A tyrosine on one helix of the target, a putative transcriptional regulator from Pseudomonadota, lies beside a leucine-rich surface on another, and the first helix of an 85-residue minibinder rests against both. All structures are computed, and each binding outcome is an estimate from predicted interface scores, with nothing measured.

Target sequence: MVNQLCRRTLTSAAEAEADALRDALLQLLPAALAPDDAPEANPEALPGDSLLEYARQLIDESLGQASLDPDALARRMKISVRRLYRLFEAENDSVCRYIQHRRLQRCAQDLSNPALKSHSITTIAFKWGFVDSAHFSRPFKKHYALAPREYRQRALA

Starting binder: PPNFSPSFRAFLFALMQLFKIYHARGRVDEMGRELLDAVSDPKERSLIEVGMRALQEMADDPAADPNDLQALAERVAAGLARRAQ

Predicted structure:
Amino acid sequence: MVNQLCRRTLTSAAEAEADALRDALLQLLPAALAPDDAPEANPEALPGDSLLEYARQLIDESLGQASLDPDALARRMKISVRRLYRLFEAENDSVCRYIQHRRLQRCAQDLSNPALKSHSITTIAFKWGFVDSAHFSRPFKKHYALAPREYRQRALA
Amino acid sequence: PPNFSPSFRAFLFALMQLFKIYHARGRVDEMGRELLDAVSDPKERSLIEVGMRALQEMADDPAADPNDLQALAERVAAGLARRAQ
């Protein structure tokens, strides 16, 4: 990459990250202007830790979509499902556990929002992609130590 | 919401993360110069310029979420459409 003669030095770790991002950015640039159906570079050009962050960003944008699953995510990222699973395994996690955790967090935010106090617990759970109240209430209580109704009562008191 | 191509979104994600590093250090002008020095194609240069402007606008707006990739993509798409006129 550019040596110190050409620009000011960032911190060593930040400089390495910036160099990797710049290289990925320049590699992706022609494909970013191409039509969707054109052969092009794929998001795998991102450095490995940025690729995991990218997966998390796409998940966060899609949490309310019932169609969010590992296969759909891998297709959007132009990577194999096996590659996607390995990204999360490196963090001792799974893509499915990450999705559930993020959905629980969004539900907790809504339960704490006074503007949504008239919405049922079930409505909030369905908004964020849970399929029924049992699949929401048990993991919610496990994570927050309170049932959803109790959590809301405490948050809005 | 609009569904942007995977390559467009990945490019903007990389730009956003790089912007955060340079912006935190007050060196966004340097980032712009480095990228534009590496790129000669007018459409590619325009995408970089529009992207950098959109990121700066979001950073300057207290109501904007600086991590909102979808909002960035929408701003950039609109800016590119204006330049194509």

Each step is compared with the parent, the best design so far. Replaced residues always belong to the binder.

Step 1 combines L18->V, K43->R and N67->S. L18, in helix 1, packs against target A18, L21, R22 and L25, K43 grazes target L33, and N67 makes a backbone hydrogen bond to target Q57. The variant is inferior by the score. R43 gains packing and S67 keeps the bond, but V18 loses target A18 and R22, suggesting that valine is too short here.

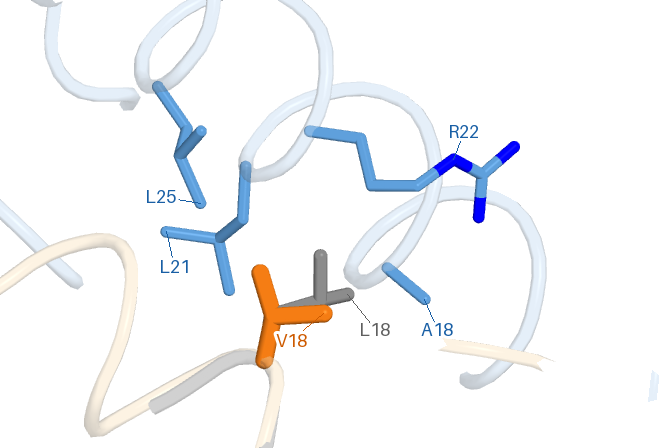
L18->V near target A18, L21, R22 and L25, with the old side chain gray, the new one orange and target residues blue. Throughout, dashed lines are the polar contacts of just the one model drawn; a bond that most other predictions lack is treated as absent in the text.

Step 2 makes A10->L, Q17->E and E34->M. In helix 1, A10 touches target L28, P43 and Y54, and Q17 touches target L21; E34 in helix 2 forms a salt bridge with target R22. This design is superior by the score and becomes the parent. L10 adds target A41 and L46, E17 keeps its contact, and M34 packs against target R22 instead of pairing with its charge. Leucine plausibly fills a hydrophobic pocket more completely, although no replacement is tested alone.

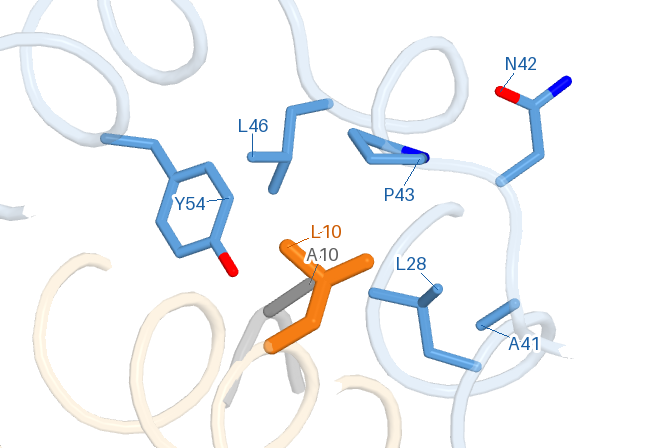
A10->L among target L28, A41, P43, L46 and Y54.

Step 3 introduces L10->R, E17->Q and I21->E. L10 occupies that pocket, E17 meets target L21, and I21 lies against target E17 and A18. By the score, the result is far inferior. Q17 keeps its contact. R10 gains a salt bridge to target E40 and backbone hydrogen bonds but loses target A41 and L46, while E21 only brushes target A14. Trading hydrophobic packing for charge at two positions probably outweighs the new bonds.

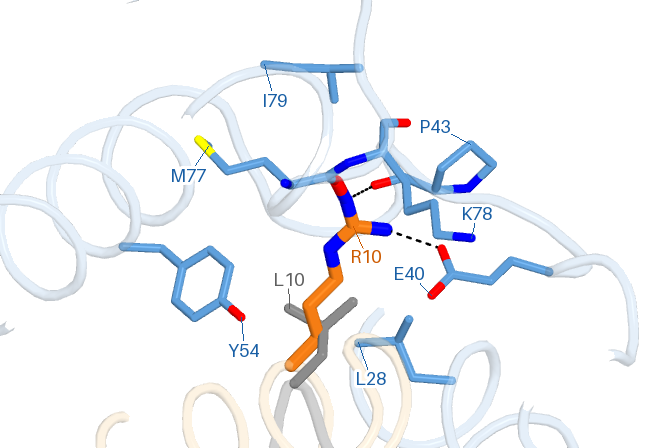
L10->R with target L28, E40, P43, Y54 and M77.

Step 4 pairs R9->L with K43->R. R9 forms a salt bridge with target E61, and K43 lightly touches target L33. The score rates the pair inferior. L9 barely reaches target Y54 and R76, while R43 packs against target L33 and bonds to its backbone. Losing a polar partner for target E61 may matter, but R43 also appears in step 1 and could share the cost.

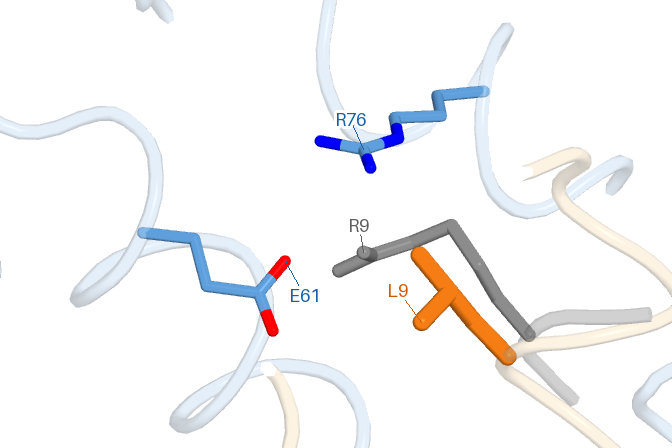
R9->L beside target E61 and R76.

In step 5, F13->Y accompanies L35->I. F13 spans target L46, S50, E53, Y54 and Q57, and L35 in helix 2 touches target L25. The outcome is inferior by the score. Both positions keep their partners, and Y13 adds hydrogen bonds to the backbone of target S50 and Y54. The contacts do not explain the loss, though burying a hydroxyl may be costly.

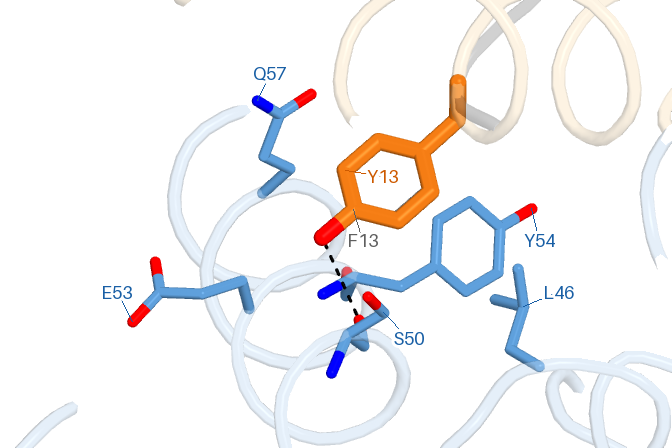
F13->Y with target L46, S50, E53, Y54 and Q57.

Step 6 tests F13->W, at the same position beside target Y54, with I48->V, where the helix 3 isoleucine touches target L29. The variant is far inferior by the score, and no reliable binding arrangement is predicted. The larger ring may not fit, but new contacts cannot be assessed.

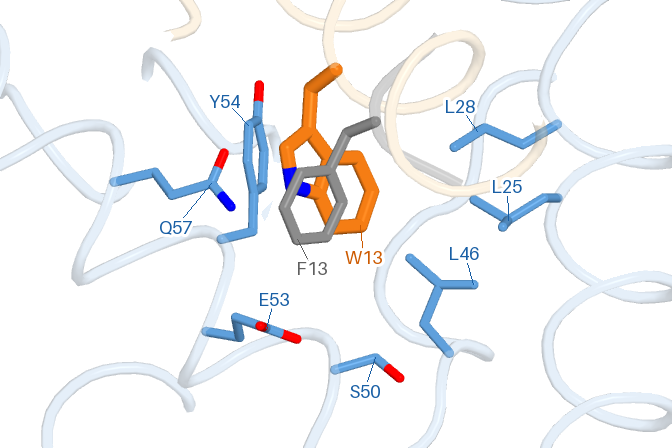
F13->W with target L46, S50, E53, Y54 and Q57.

Step 7 applies F11->I, E44->F and L47->E. F11 covers target L25, L28, L29 and A32, while E44 and L47 in helix 3 both touch target L29 and L33. The score places this design far below the parent, making it strongly inferior. I11 loses target L25, and F44, E47 and the unchanged binder V39 and I48 all lose target L29. A smaller central side chain and a carboxylate facing leucines probably loosen the hydrophobic patch.

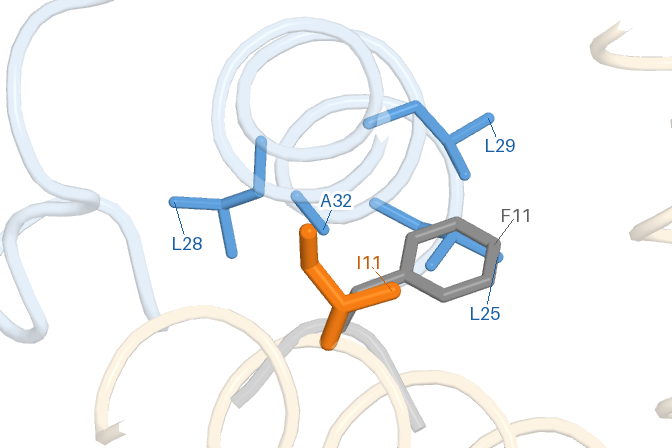
F11->I against target L25, L28, L29 and A32.

Step 8 comprises L18->M, K43->Y and L47->W. L18 lies along target A18, L21, R22 and L25, K43 skims target L33, and L47 touches target L29 and L33. This combination is inferior by the score. Y43 packs against target L33, but M18 loses target A18, W47 loses target L29, and binder F11 loses target L28. Shape therefore seems to matter as well as hydrophobicity.

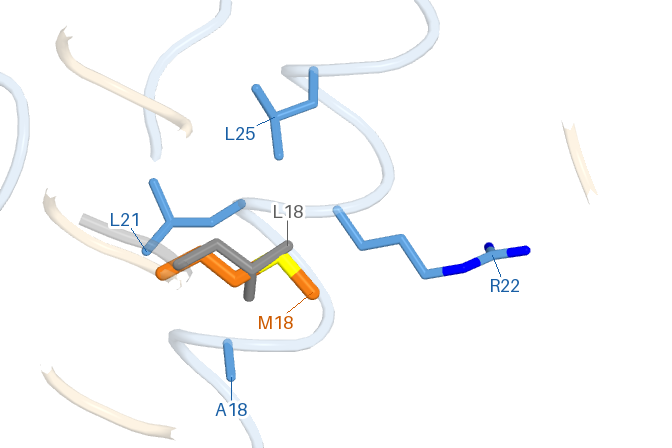
L18->M near target A18, L21, R22 and L25.

Step 9 brings together S7->F, F13->G and E44->T. S7 touches target A31 and bonds to the backbone of target A41, F13 lies beside target Y54, and E44 meets target L29 and L33. By the score the design is far inferior, and its placement on the target is uncertain. Glycine removes a broad contact and tends to destabilize helices, while phenylalanine cannot make serine's side-chain hydrogen bond; either could contribute.

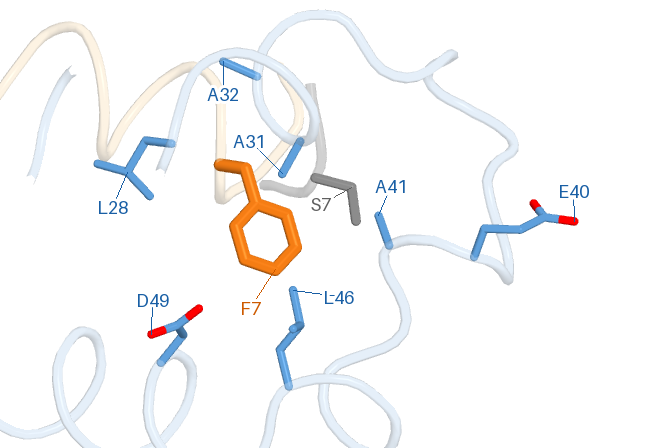
S7->F near target A31, A32, E40 and A41.

Step 10 makes A38->L, K43->A and I48->L, at residues that touch target L26, L33 (weakly) and L29, respectively. The result is about level with the parent by the score and is not carried forward. All three keep those contacts, and L38 adds target R22. Binder L69 now packs against target Q57, but binder F13 loses that residue and binder L35 loses target L25, so gains and losses may cancel.

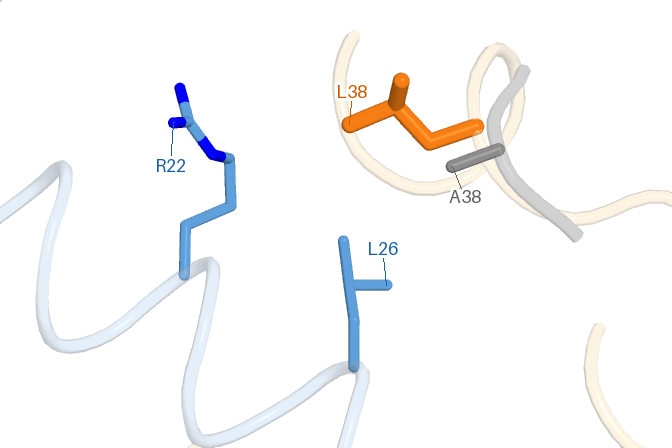
A38->L beside target R22 and L26.

Step 11 joins F8->L, F13->R and L18->V. F8 grazes target A32, whereas F13 and L18 pack broadly around target Y54 and L21, respectively. The score finds the variant far inferior, and the model cannot place it with confidence. V18 also appears in step 1 without this collapse, so the charge at position 13 is a plausible contributor, though F8->L is not excluded.

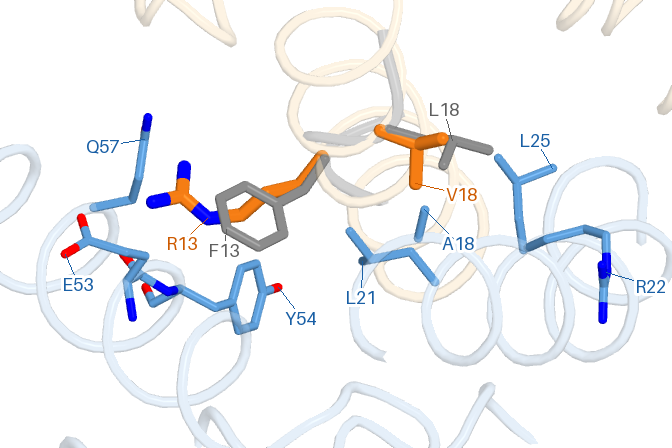
F13->R and L18->V, overlaid on the parent's pose, with target L21, R22, L25, E53, Y54 and Q57.

Step 12 couples R9->H with A63->D. R9 pairs with target E61, and the loop residue A63 has no persistent target contact. The score is essentially unchanged, and the parent stays. H9 lightly touches target Y54, L58, E61 and R76, while D63 finds no steady partner. The salt bridge thus appears dispensable, and histidine may suit these charged surroundings better than the leucine of step 4.

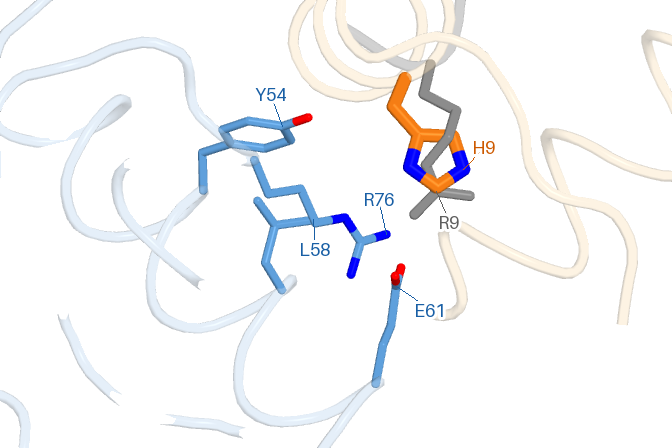
R9->H with target Y54, L58, E61 and R76.

Step 13 consists of F13->H, G32->F and M34->K. F13 packs around target Y54, G32 makes no lasting target contact, and M34 rests on target R22. The design proves inferior by the score. H13 bonds to the backbone of target S50 and Y54 but loses packing with target S50 and Q57, and neither F32 nor K34 holds a contact. A smaller, polar ring and a lysine near the target's arginine are both plausible costs.

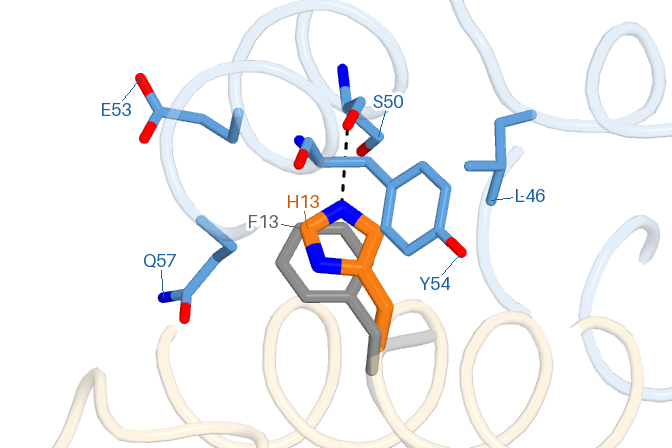
F13->H with target L46, S50, E53, Y54 and Q57.

Step 14 tries N67->H and L69->F. The loop residue N67 makes a backbone hydrogen bond to target Q57, which L69 in helix 4 only grazes. By the score, this pair is inferior. F69 packs against target Q57, but H67 loses the bond and binder F13 no longer reaches that glutamine. The added packing apparently fails to compensate.

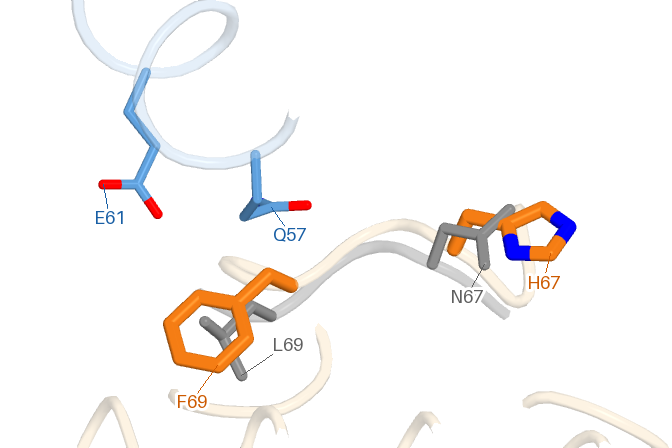
L69->F and N67->H near target Q57 and E61.

Step 15 introduces F13->M, E17->D and R25->V. F13 makes its broad contact around target Y54, E17 touches target L21, and R25 brushes target T11, A14 and E15. The variant is inferior by the score. D17 adds a hydrogen bond to target S50 and V25 meets target R8 and L10, but M13 retains only target S50 and Y54. A flexible chain probably covers this surface less well than a flat ring.

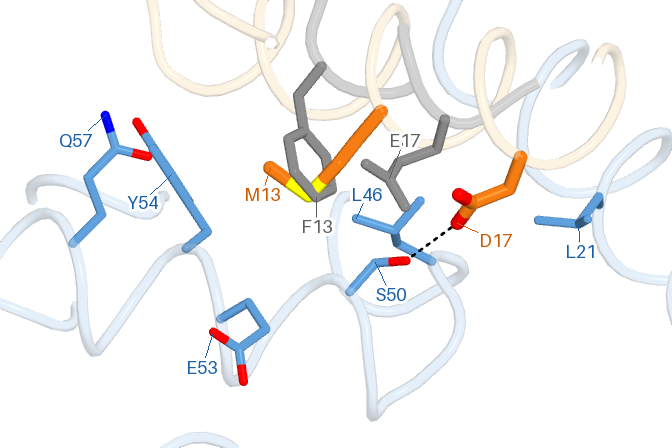
F13->M and E17->D with target L21, L46, S50, E53, Y54 and Q57.

Step 16 makes M16->R and K20->R, at helix 1 positions with no steady target contact. The result is superior by the score and becomes the parent. R16 hydrogen-bonds to target Q57 and binder L69 packs against the same residue, while R20 remains without a partner. Arginine's reach probably adds a polar contact without disturbing existing packing, although the two replacements are not separated.

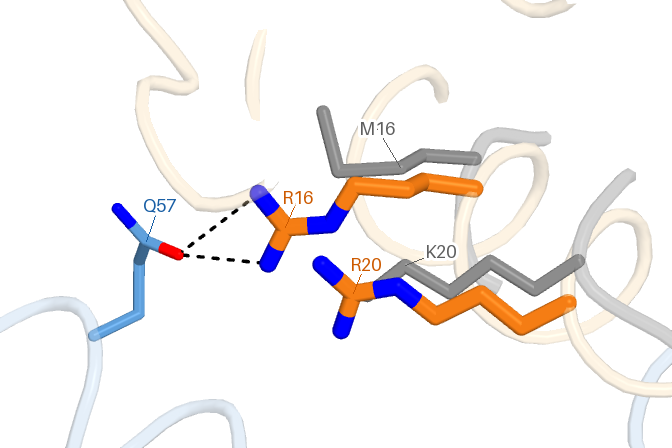
M16->R and K20->R with target Q57.

The best design overall carries A10->L, Q17->E, E34->M, M16->R and K20->R. It is far superior to the starting binder by the score, and its interface is predicted with confidence.

Final binder: PPNFSPSFRLFLFALRELFRIYHARGRVDEMGRMLLDAVSDPKERSLIEVGMRALQEMADDPAADPNDLQALAERVAAGLARRAQ

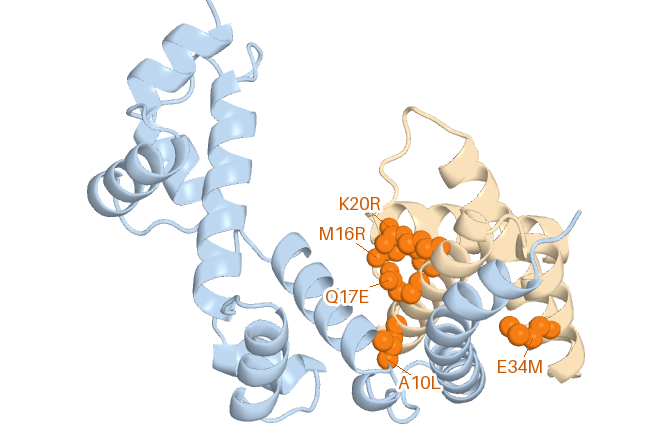
The final complex, with the target pale blue, the binder pale orange and side chains that differ from the start as orange spheres.

The predictions favor a closely fitted hydrophobic face on binder helix 1, though every inference rests on combined replacements. That face places leucine at 10 between target L28, P43, L46 and Y54, phenylalanine at 11 across target L25 to A32, phenylalanine at 13 beside target Y54, and leucine at 18 against target A18 to L25. Binder I21 and L47 extend the packing. At the edges, the favored design has methionine at 34 against target R22, arginine at 16 and the backbone at 67 bonding to target Q57, and arginine at 9 near target E61, where histidine also appears tolerated. The predictions argue against placing charge at the hydrophobic positions, shortening the side chains at 11 or 18, and giving up packing to gain hydrogen bonds. They are most consistent at position 13, where every variant lacking phenylalanine is inferior by the score.